Biochemist: The target is a HAD-IIIA family hydrolase from Microcoleus, and the binder is a 78-residue miniprotein. Structures and outcomes alike are computed, not measured: each mutation's effect comes from comparing how a structure prediction model rates the interface with and without it.
Target sequence: MTTKVLLVDLDGTIRETASGKTFINEPTDQKAIEGVQEAIEHLSDKFTIIGVTNQGGVAAGHKSLASAIEEQRITLELFPRISEIFFCPNGGESCYQVSRGNEPIEFSAPLSGDGTKISCRKPGYGMLLLASRPLAEPKDCIMIGDRQEDKDAAEAYKIQFFWASVLKNPEEWRNVK
Starting binder: MKITRLTPEAIQEALAEIEREYRDRDQLVTARRGGRAIFRLVSLKPSGGEYSPEVLEELAEELSRFSEDDEVEIEPLD

Predicted starting complex, target first:
Amino acid sequence: MTTKVLLVDLDGTIRETASGKTFINEPTDQKAIEGVQEAIEHLSDKFTIIGVTNQGGVAAGHKSLASAIEEQRITLELFPRISEIFFCPNGGESCYQVSRGNEPIEFSAPLSGDGTKISCRKPGYGMLLLASRPLAEPKDCIMIGDRQEDKDAAEAYKIQFFWASVLKNPEEWRNVK
Amino acid sequence: MKITRLTPEAIQEALAEIEREYRDRDQLVTARRGGRAIFRLVSLKPSGGEYSPEVLEELAEELSRFSEDDEVEIEPLD
Repeated sequence: MTTKVLLVDLDGTIRETASGKTFINEPTDQKAIEGVQEAIEHLSDKFTIIGVTNQGGVAAGHKSLASAIEEQRITLELFPRISEIFFCPNGGESCYQVSRGNEPIEFSAPLSGDGTKISCRKPGYGMLLLASRPLAEPKDCIMIGDRQEDKDAAEAYKIQFFWASVLKNPEEWRNVK
Repeated sequence: MKITRLTPEAIQEALAEIEREYRDRDQLVTARRGGRAIFRLVSLKPSGGEYSPEVLEELAEELSRFSEDDEVEIEPLD
């Protein structure tokens, strides 16, 4: 049995603000997008599901790192079948893995075979690699997201990409393989 | 492989072993403090089959941020 990985974007893909504001800055100001919890439950039978999100609001001063970590913990409560979430709080030099019951782990951007760093910030694919490589080869990974940067990151990592709209249509998400 | 006790000498010995024995596989590096993982790095295998000095210098720099009380584990991803 080969492990398959679904890398999933968060904002605008599975979660949105509860308040109607554009960005989640208070950790509790989030809710699951209608219908997406069912899609995630179904997909979790086929895939290990890992969230991957740019959180540039940290570097911009709109939220603290601690607030961003708590924000992802709350998302994990909204989606019990998501295994963990990686987020990049900066220009791409590092990201953080958030899981249930453990302290976050900092990851440096991956070091390529020629000595360059692979940016964690989408459209760089470093965070996708860090989340998936311990579990699966790129051919066994897919990405779902709602922005061009998600698509570009998936293409750079050479994995299949689906637009977030598939999560709102049972006929579509039942056929994701 | 597990490599513990992070001193400057231990870093150089670990890099020499990676270069000698493990250059054909990607590596997961984990730094631990008090038994808890605090840091990780994925280092991809060299495309030409041999590590360049530049890659080894980057690895050494990443490892040098930890103290002698920290532990580092390096294990292949395959």
The first mutation is p.Ser43Asp, near the end of the binder's third strand. How does it fare?

Structural biologist: It is computed to be strongly unfavorable, so the starting design stays the current lead. Ser43 only grazes the target's Leu111, and Asp43 does no more than that. Elsewhere, the backbone pairing between the binder's Ile38 and the target's Glu106 disappears. A likely reason is that a charged side chain gains nothing beside a greasy leucine.

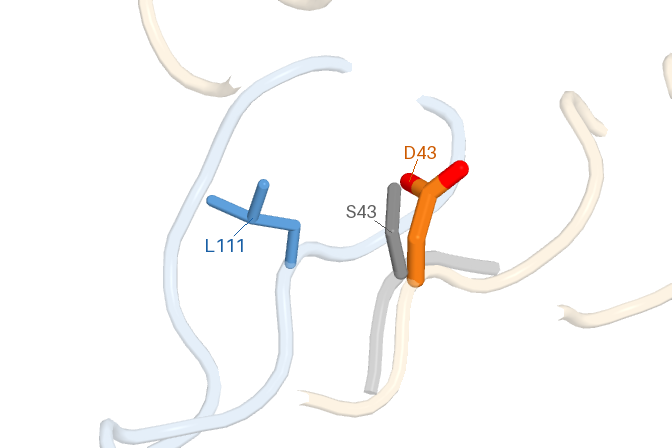
Close-up of p.Ser43Asp near the target's Leu111, with the old side chain in gray, the new one in orange and the target in blue. Here and below, any dashes link polar atoms that lie close in one sampled model; the description keeps to bonds found in a majority of the models.

Biochemist: The next round pairs p.Arg36Asn, at the start of the same strand, with p.Pro46Glu, in the loop after it. What happens to the interface?

Structural biologist: Predicted binding is greatly reduced, and neither mutation is kept. Arg36 lies against the target's Glu103, whereas Asn36 has no lasting contact. Glu46 does settle on the target's Gly113, which Pro46 only brushes. Losing a positive charge beside Glu103 may hurt, as may adding a negative one close to the target's Asp114, but the pair can't be separated.

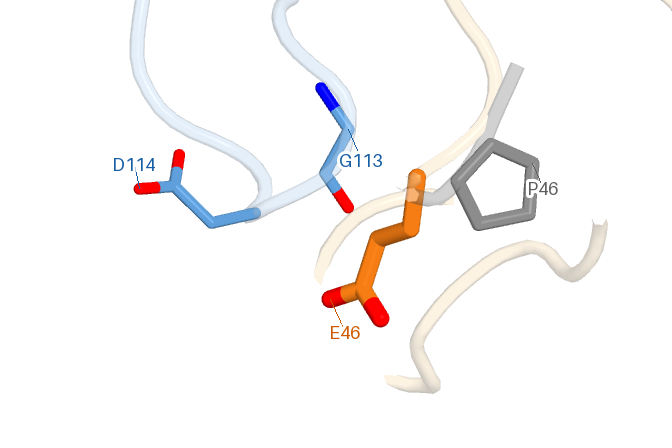
Close-up of p.Pro46Glu with the target's Gly113 and Asp114.

Biochemist: In mid-strand, p.Arg40Glu reverses a charge. Does the interface accept it?

Structural biologist: No, the modelled interaction becomes much weaker, and Arg40 stays. Both residues pair through their backbone with the target's Glu106 and Ser108, and both side chains lie on Phe107. The one listed loss is next door but one, where the binder's Val42 no longer packs on Leu129. I infer that the charge matters: Glu40 puts a negative side chain near the target's own Glu106.

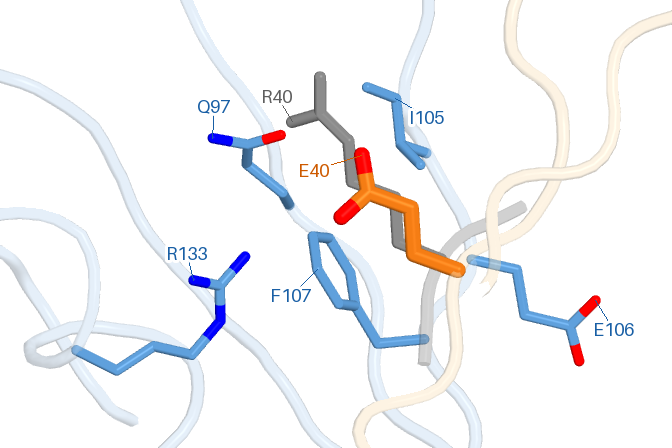
Close-up of p.Arg40Glu, with the target's Gln97, Ile105, Glu106, Phe107 and Arg133.

Biochemist: Now to the binder's second helix, with p.Arg65Pro. What does proline do there?

Structural biologist: Predicted affinity is lower, and the current lead is unchanged. Arg65 lightly touches the target's Glu106 and Ser108, and Pro65 reaches neither. The pairing of Ile38 with Glu106 is lost as well. Proline generally fits poorly within a helix, which probably contributes.

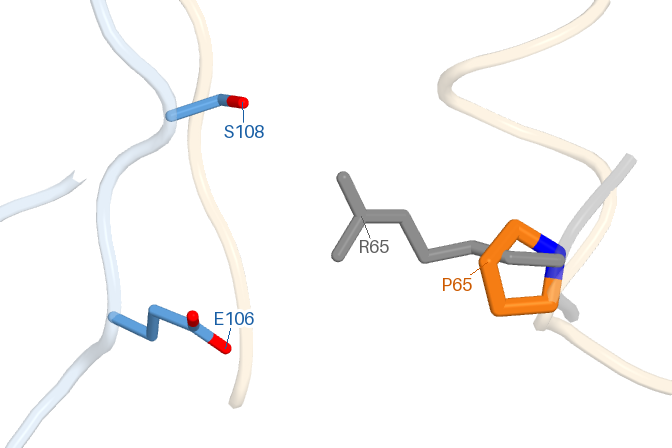
Close-up of p.Arg65Pro beside the target's Glu106 and Ser108.

Biochemist: Back on the third strand, p.Phe39Trp swaps one aromatic side chain for another. Is there any difference?

Structural biologist: There is: predicted binding is improved, and Trp39 becomes part of the current lead. Phe39 packs on the target's Ser108 alone. Trp39 covers Glu106 too and adds a hydrogen bond to Ser108, while the binder's Leu41 now rests on Pro110. The gain plausibly comes from a larger aromatic surface that, unlike phenylalanine's, can also form hydrogen bonds.

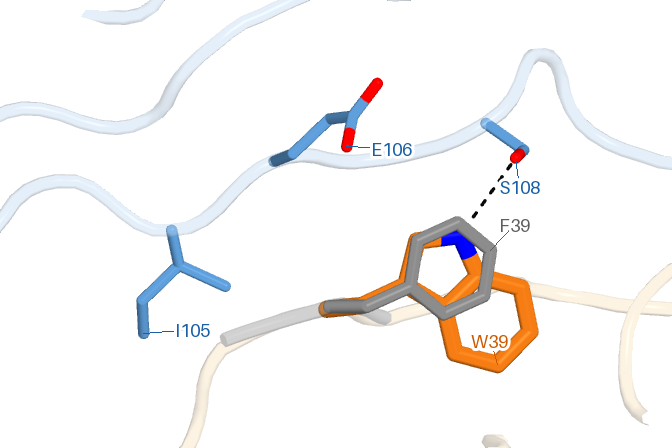
Close-up of p.Phe39Trp with the target's Ile105, Glu106 and Ser108.

Biochemist: With Trp39 in place, the next round strips two side chains at once: p.Leu44Gly, just after the strand, and p.Arg65Gly, in helix 2. What is the result?

Structural biologist: The pair is computed to be highly unfavorable and is dropped. Gly44 keeps the backbone pairing with the target's Leu111 but loses Leu44's packing on Ser112 and Leu129. Gly65 gives up the hydrogen bond that Arg65 makes to Ser108 in this lead, and the binder's Glu62 loses its own bond to Ser108. Both side chains may be missed, though their shares are unknown.

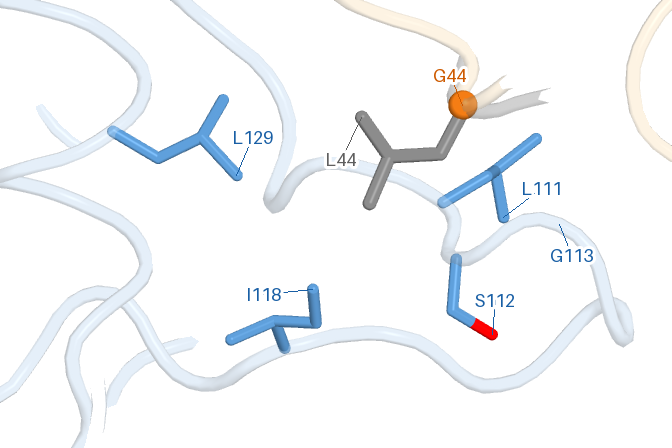
Close-up of p.Leu44Gly with the target's Leu111, Ser112, Gly113, Ile118 and Leu129.

Biochemist: Another double follows: p.Arg40Ala on the strand and p.Leu59Phe in helix 2. Does position 40 need its arginine?

Structural biologist: Not obviously, since predicted binding is essentially unchanged, though the lead still keeps Arg40 and Leu59. Ala40 retains the backbone pairing with the target's Glu106 and Ser108 and still touches Phe107. Phe59 packs on Leu111 just as Leu59 does. Set beside the poor result for Glu40, this suggests that a neutral side chain is tolerated where a negative one is not, unless Phe59 is masking a cost.

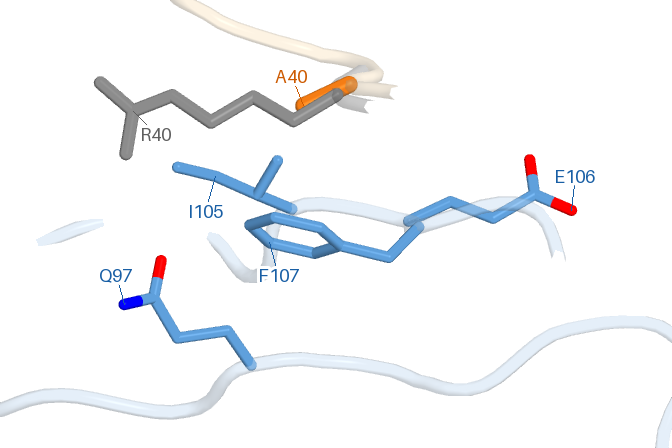
Close-up of p.Arg40Ala with the target's Gln97, Ile105, Glu106 and Phe107.

Biochemist: What about p.Gly48Ala, in the loop between the strand and helix 2?

Structural biologist: The modelled interaction is neither stronger nor weaker, so Gly48 remains. Neither residue has a lasting contact with the target, which fits the flat result. Nearby, the binder's Ser47 gains a hydrogen bond to Asp114, and Leu77 leans on Pro134, with no visible benefit.

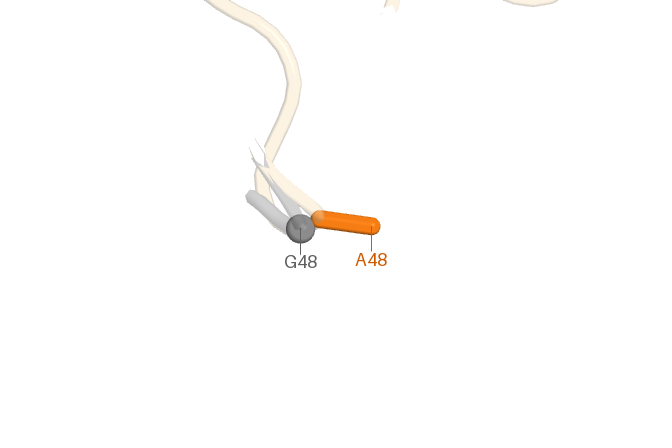
Close-up of p.Gly48Ala, where no target residue is close enough to be drawn.

Biochemist: In helix 2, p.Glu58Tyr trades a charge for an aromatic ring. Which does the target prefer?

Structural biologist: The charge, it seems: predicted affinity is lower with Tyr58, and Glu58 stays. Glu58 packs on the target's Leu111 and Lys117 and forms a salt bridge with that lysine. Tyr58 still packs on both and its side chain bonds to the backbone of Ala109, but the salt bridge is gone, as is the one from the binder's Glu62. Lys117 is probably left without enough negative charge around it.

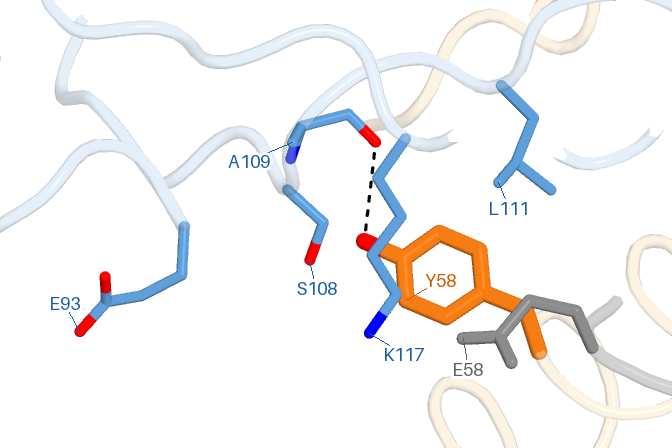
Close-up of p.Glu58Tyr with the target's Glu93, Ser108, Ala109, Leu111 and Lys117.

Biochemist: At the binder's last residue, p.Asp78Glu keeps the charge and lengthens the side chain. Does that matter?

Structural biologist: Predicted binding is unchanged, and Asp78 is retained. The backbone of Asp78 bonds to the target's Arg133, whereas Glu78 merely grazes Arg133 and Glu137. That lost bond has no evident cost, perhaps because the negative charge is still there.

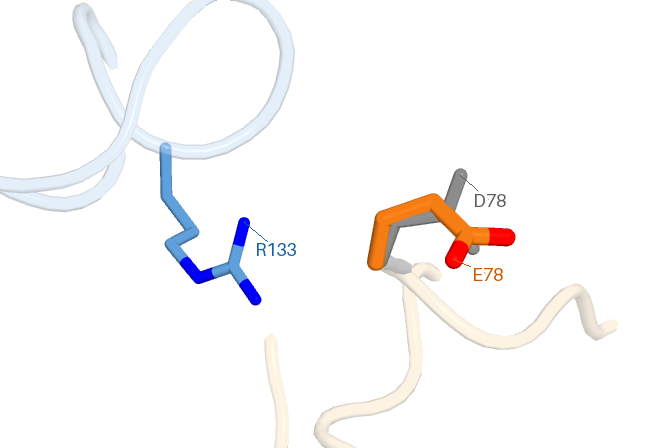
Close-up of p.Asp78Glu near the target's Arg133.

Biochemist: The next round joins p.Asp26Asn, in a loop, to p.Arg40Phe on the strand. How do they do together?

Structural biologist: Badly: predicted affinity is much lower, and both are rejected. Asp26 forms a salt bridge with the target's Arg133, but neutral Asn26 hardly meets it. Phe40 keeps the backbone pairing and packs on both Ile105 and Phe107. The missing salt bridge is the likelier culprit, yet this round cannot clear Phe40.

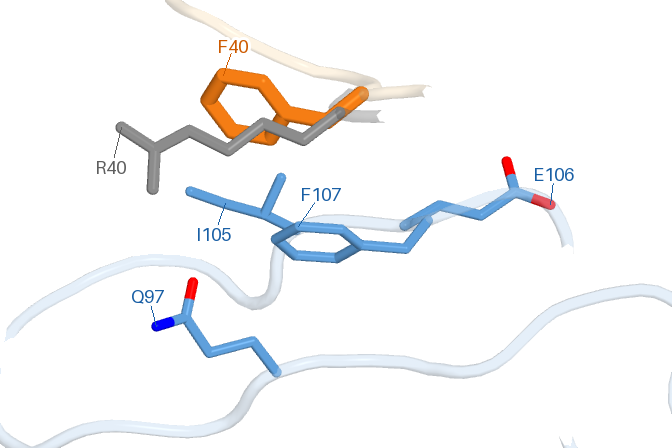
Close-up of p.Arg40Phe with the target's Gln97, Ile105, Glu106 and Phe107.

Biochemist: Two leucines change next, through p.Leu41Glu and p.Leu44Phe. What does the model make of them?

Structural biologist: The modelled interaction gets far weaker, so both leucines stay. Leu41 packs on the target's Ser108 and Pro110; Leu44 packs on Ser112 and Leu129 and pairs with Leu111 through its backbone. The model can't place either replacement reliably, so their contacts are unknown. A charge at 41 and extra bulk at 44 are both plausible problems.

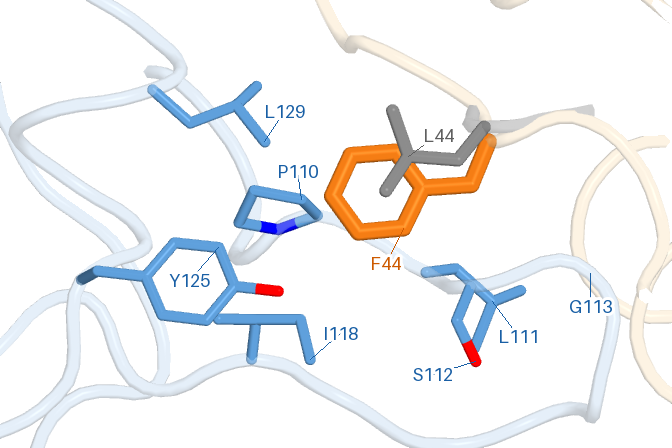
Close-up of p.Leu44Phe with the target's Pro110, Leu111, Ser112, Gly113, Ile118, Tyr125 and Leu129.

Biochemist: Near the binder's C-terminus, p.Leu77His replaces a greasy side chain with a polar ring. Any effect?

Structural biologist: Almost none in predicted binding, and Leu77 is kept. Leu77 packs on the target's Arg133, while His77 only skims it. Leu41 and Val42 each lose a contact as Arg40 gains one with Ile105. The packing at 77 seems to contribute little.

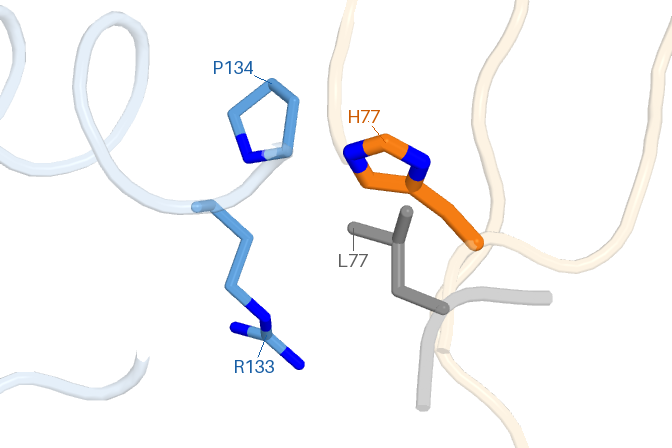
Close-up of p.Leu77His with the target's Arg133 and Pro134.

Biochemist: Then p.Ala37Val, early in the third strand, comes with p.Asp78Asn. Do they shift anything?

Structural biologist: Predicted affinity is neither higher nor lower, and neither is adopted. Val37 packs on the target's Ile105, which Ala37 hardly reaches, and Asn78 keeps the backbone bond to Arg133. The Ile38 pairing with Glu106 drops out. A small greasy gain may be offset by that loss.

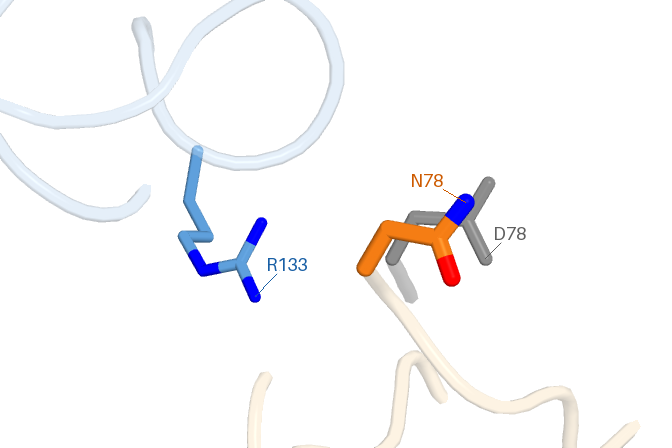
Close-up of p.Asp78Asn near the target's Arg133.

Biochemist: Position 26 returns alone, as p.Asp26Glu. Is the charge enough?

Structural biologist: Apparently not, because the mutation is computed to be unfavorable, and Asp26 stays. Glu26 still forms the salt bridge with the target's Arg133, but the binder's Leu77 no longer packs on that arginine and Glu58 leaves Lys117. The contacts don't settle the cause; the longer side chain may simply fit less well.

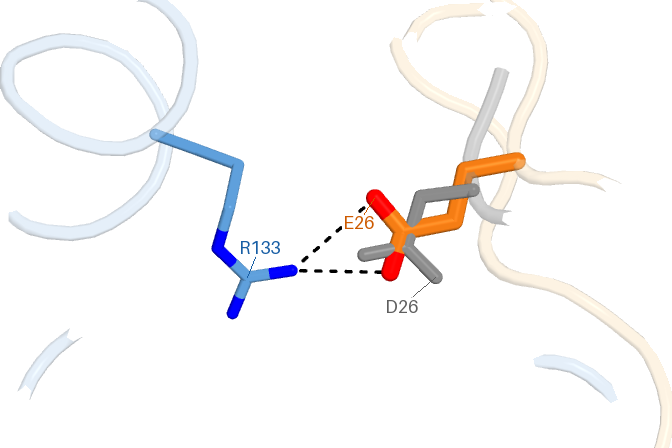
Close-up of p.Asp26Glu beside the target's Arg133.

Biochemist: Next come neighbors on the third strand, p.Val42Leu and p.Ser43Leu. What do two leucines do?

Structural biologist: Together they make the modelled interaction stronger, and both join Trp39 in the current lead. Leu42 keeps Val42's backbone pairing with the target's Leu111 and its packing on Leu129 and Leu130, and also reaches Arg133. Leu43 packs on Leu111, which Ser43 hardly meets. More greasy surface against these leucines is the likely reason, but the round doesn't show which mutation matters more.

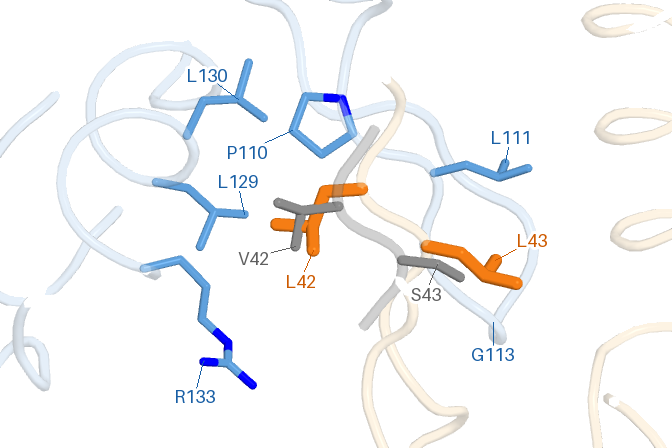
Close-up of p.Val42Leu and p.Ser43Leu with the target's Pro110, Leu111, Gly113, Leu129, Leu130 and Arg133.

Biochemist: On that lead, p.Leu44Gln puts a polar side chain just after the strand. Does it hold?

Structural biologist: It does, with predicted binding about the same, though Leu44 is retained. Gln44 keeps the backbone pairing with the target's Leu111 and Gly113 and the packing on Leu129. Its similar size probably lets it stand in for leucine.

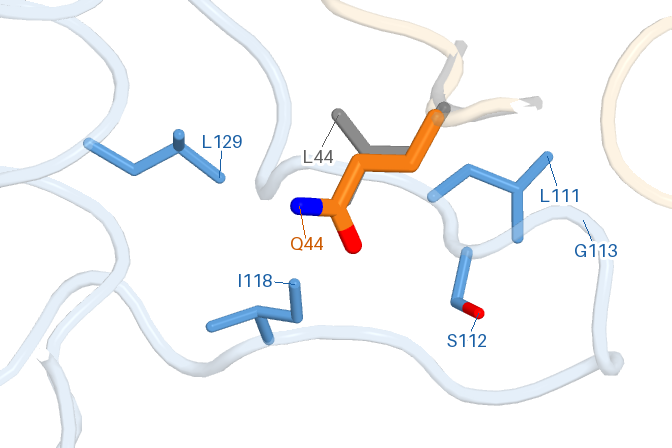
Close-up of p.Leu44Gln with the target's Leu111, Ser112, Gly113, Ile118 and Leu129.

Biochemist: Which design is best overall?

Structural biologist: The one carrying p.Phe39Trp, p.Val42Leu and p.Ser43Leu. Its predicted binding is far better than the starting design's.
Final binder: MKITRLTPEAIQEALAEIEREYRDRDQLVTARRGGRAIWRLLLLKPSGGEYSPEVLEELAEELSRFSEDDEVEIEPLD

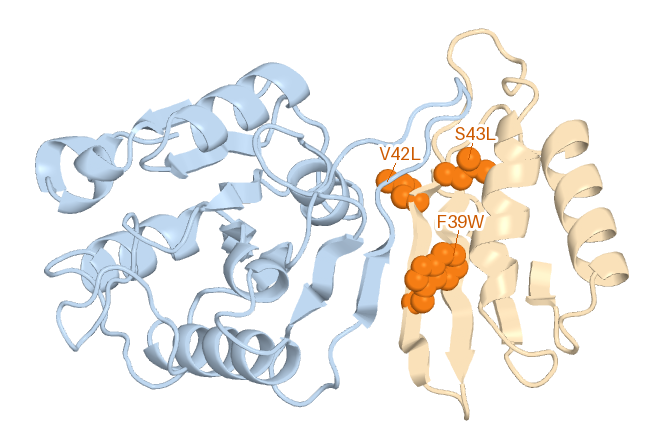
The whole final complex, with the target in pale blue, the binder in pale orange and the side chains that differ from the start as orange spheres.

Biochemist: So what does this target want from a binder?

Structural biologist: The predictions favor a third strand that pairs with the target's edge from Glu106 to Leu111 and carries the right side chains. Position 39 wants a large aromatic that can also hydrogen-bond near Ser108, so tryptophan beats phenylalanine. Positions 42 and 43 favor leucine, as a pair, against Leu111, Leu129 and Leu130; aspartate at 43 does badly. Position 40 should not be negative, while alanine looks tolerable, though it was tested only alongside another mutation.

Biochemist: And beyond the strand?

Structural biologist: Aspartate suits position 26, facing Arg133; glutamate is worse even with its salt bridge intact. Glutamate at 58 is preferred to tyrosine near Lys117. Position 44 accepts leucine or glutamine, whereas glycine and phenylalanine appear only in failing pairs, so their own effects stay open. Arginine at 65 is better than proline, which is best avoided in that helix. Positions 48, 77 and 78 tolerate the changes tried, so they offer freedom more than gain. Above all, avoid placing negative charge beside Glu106 or Leu111.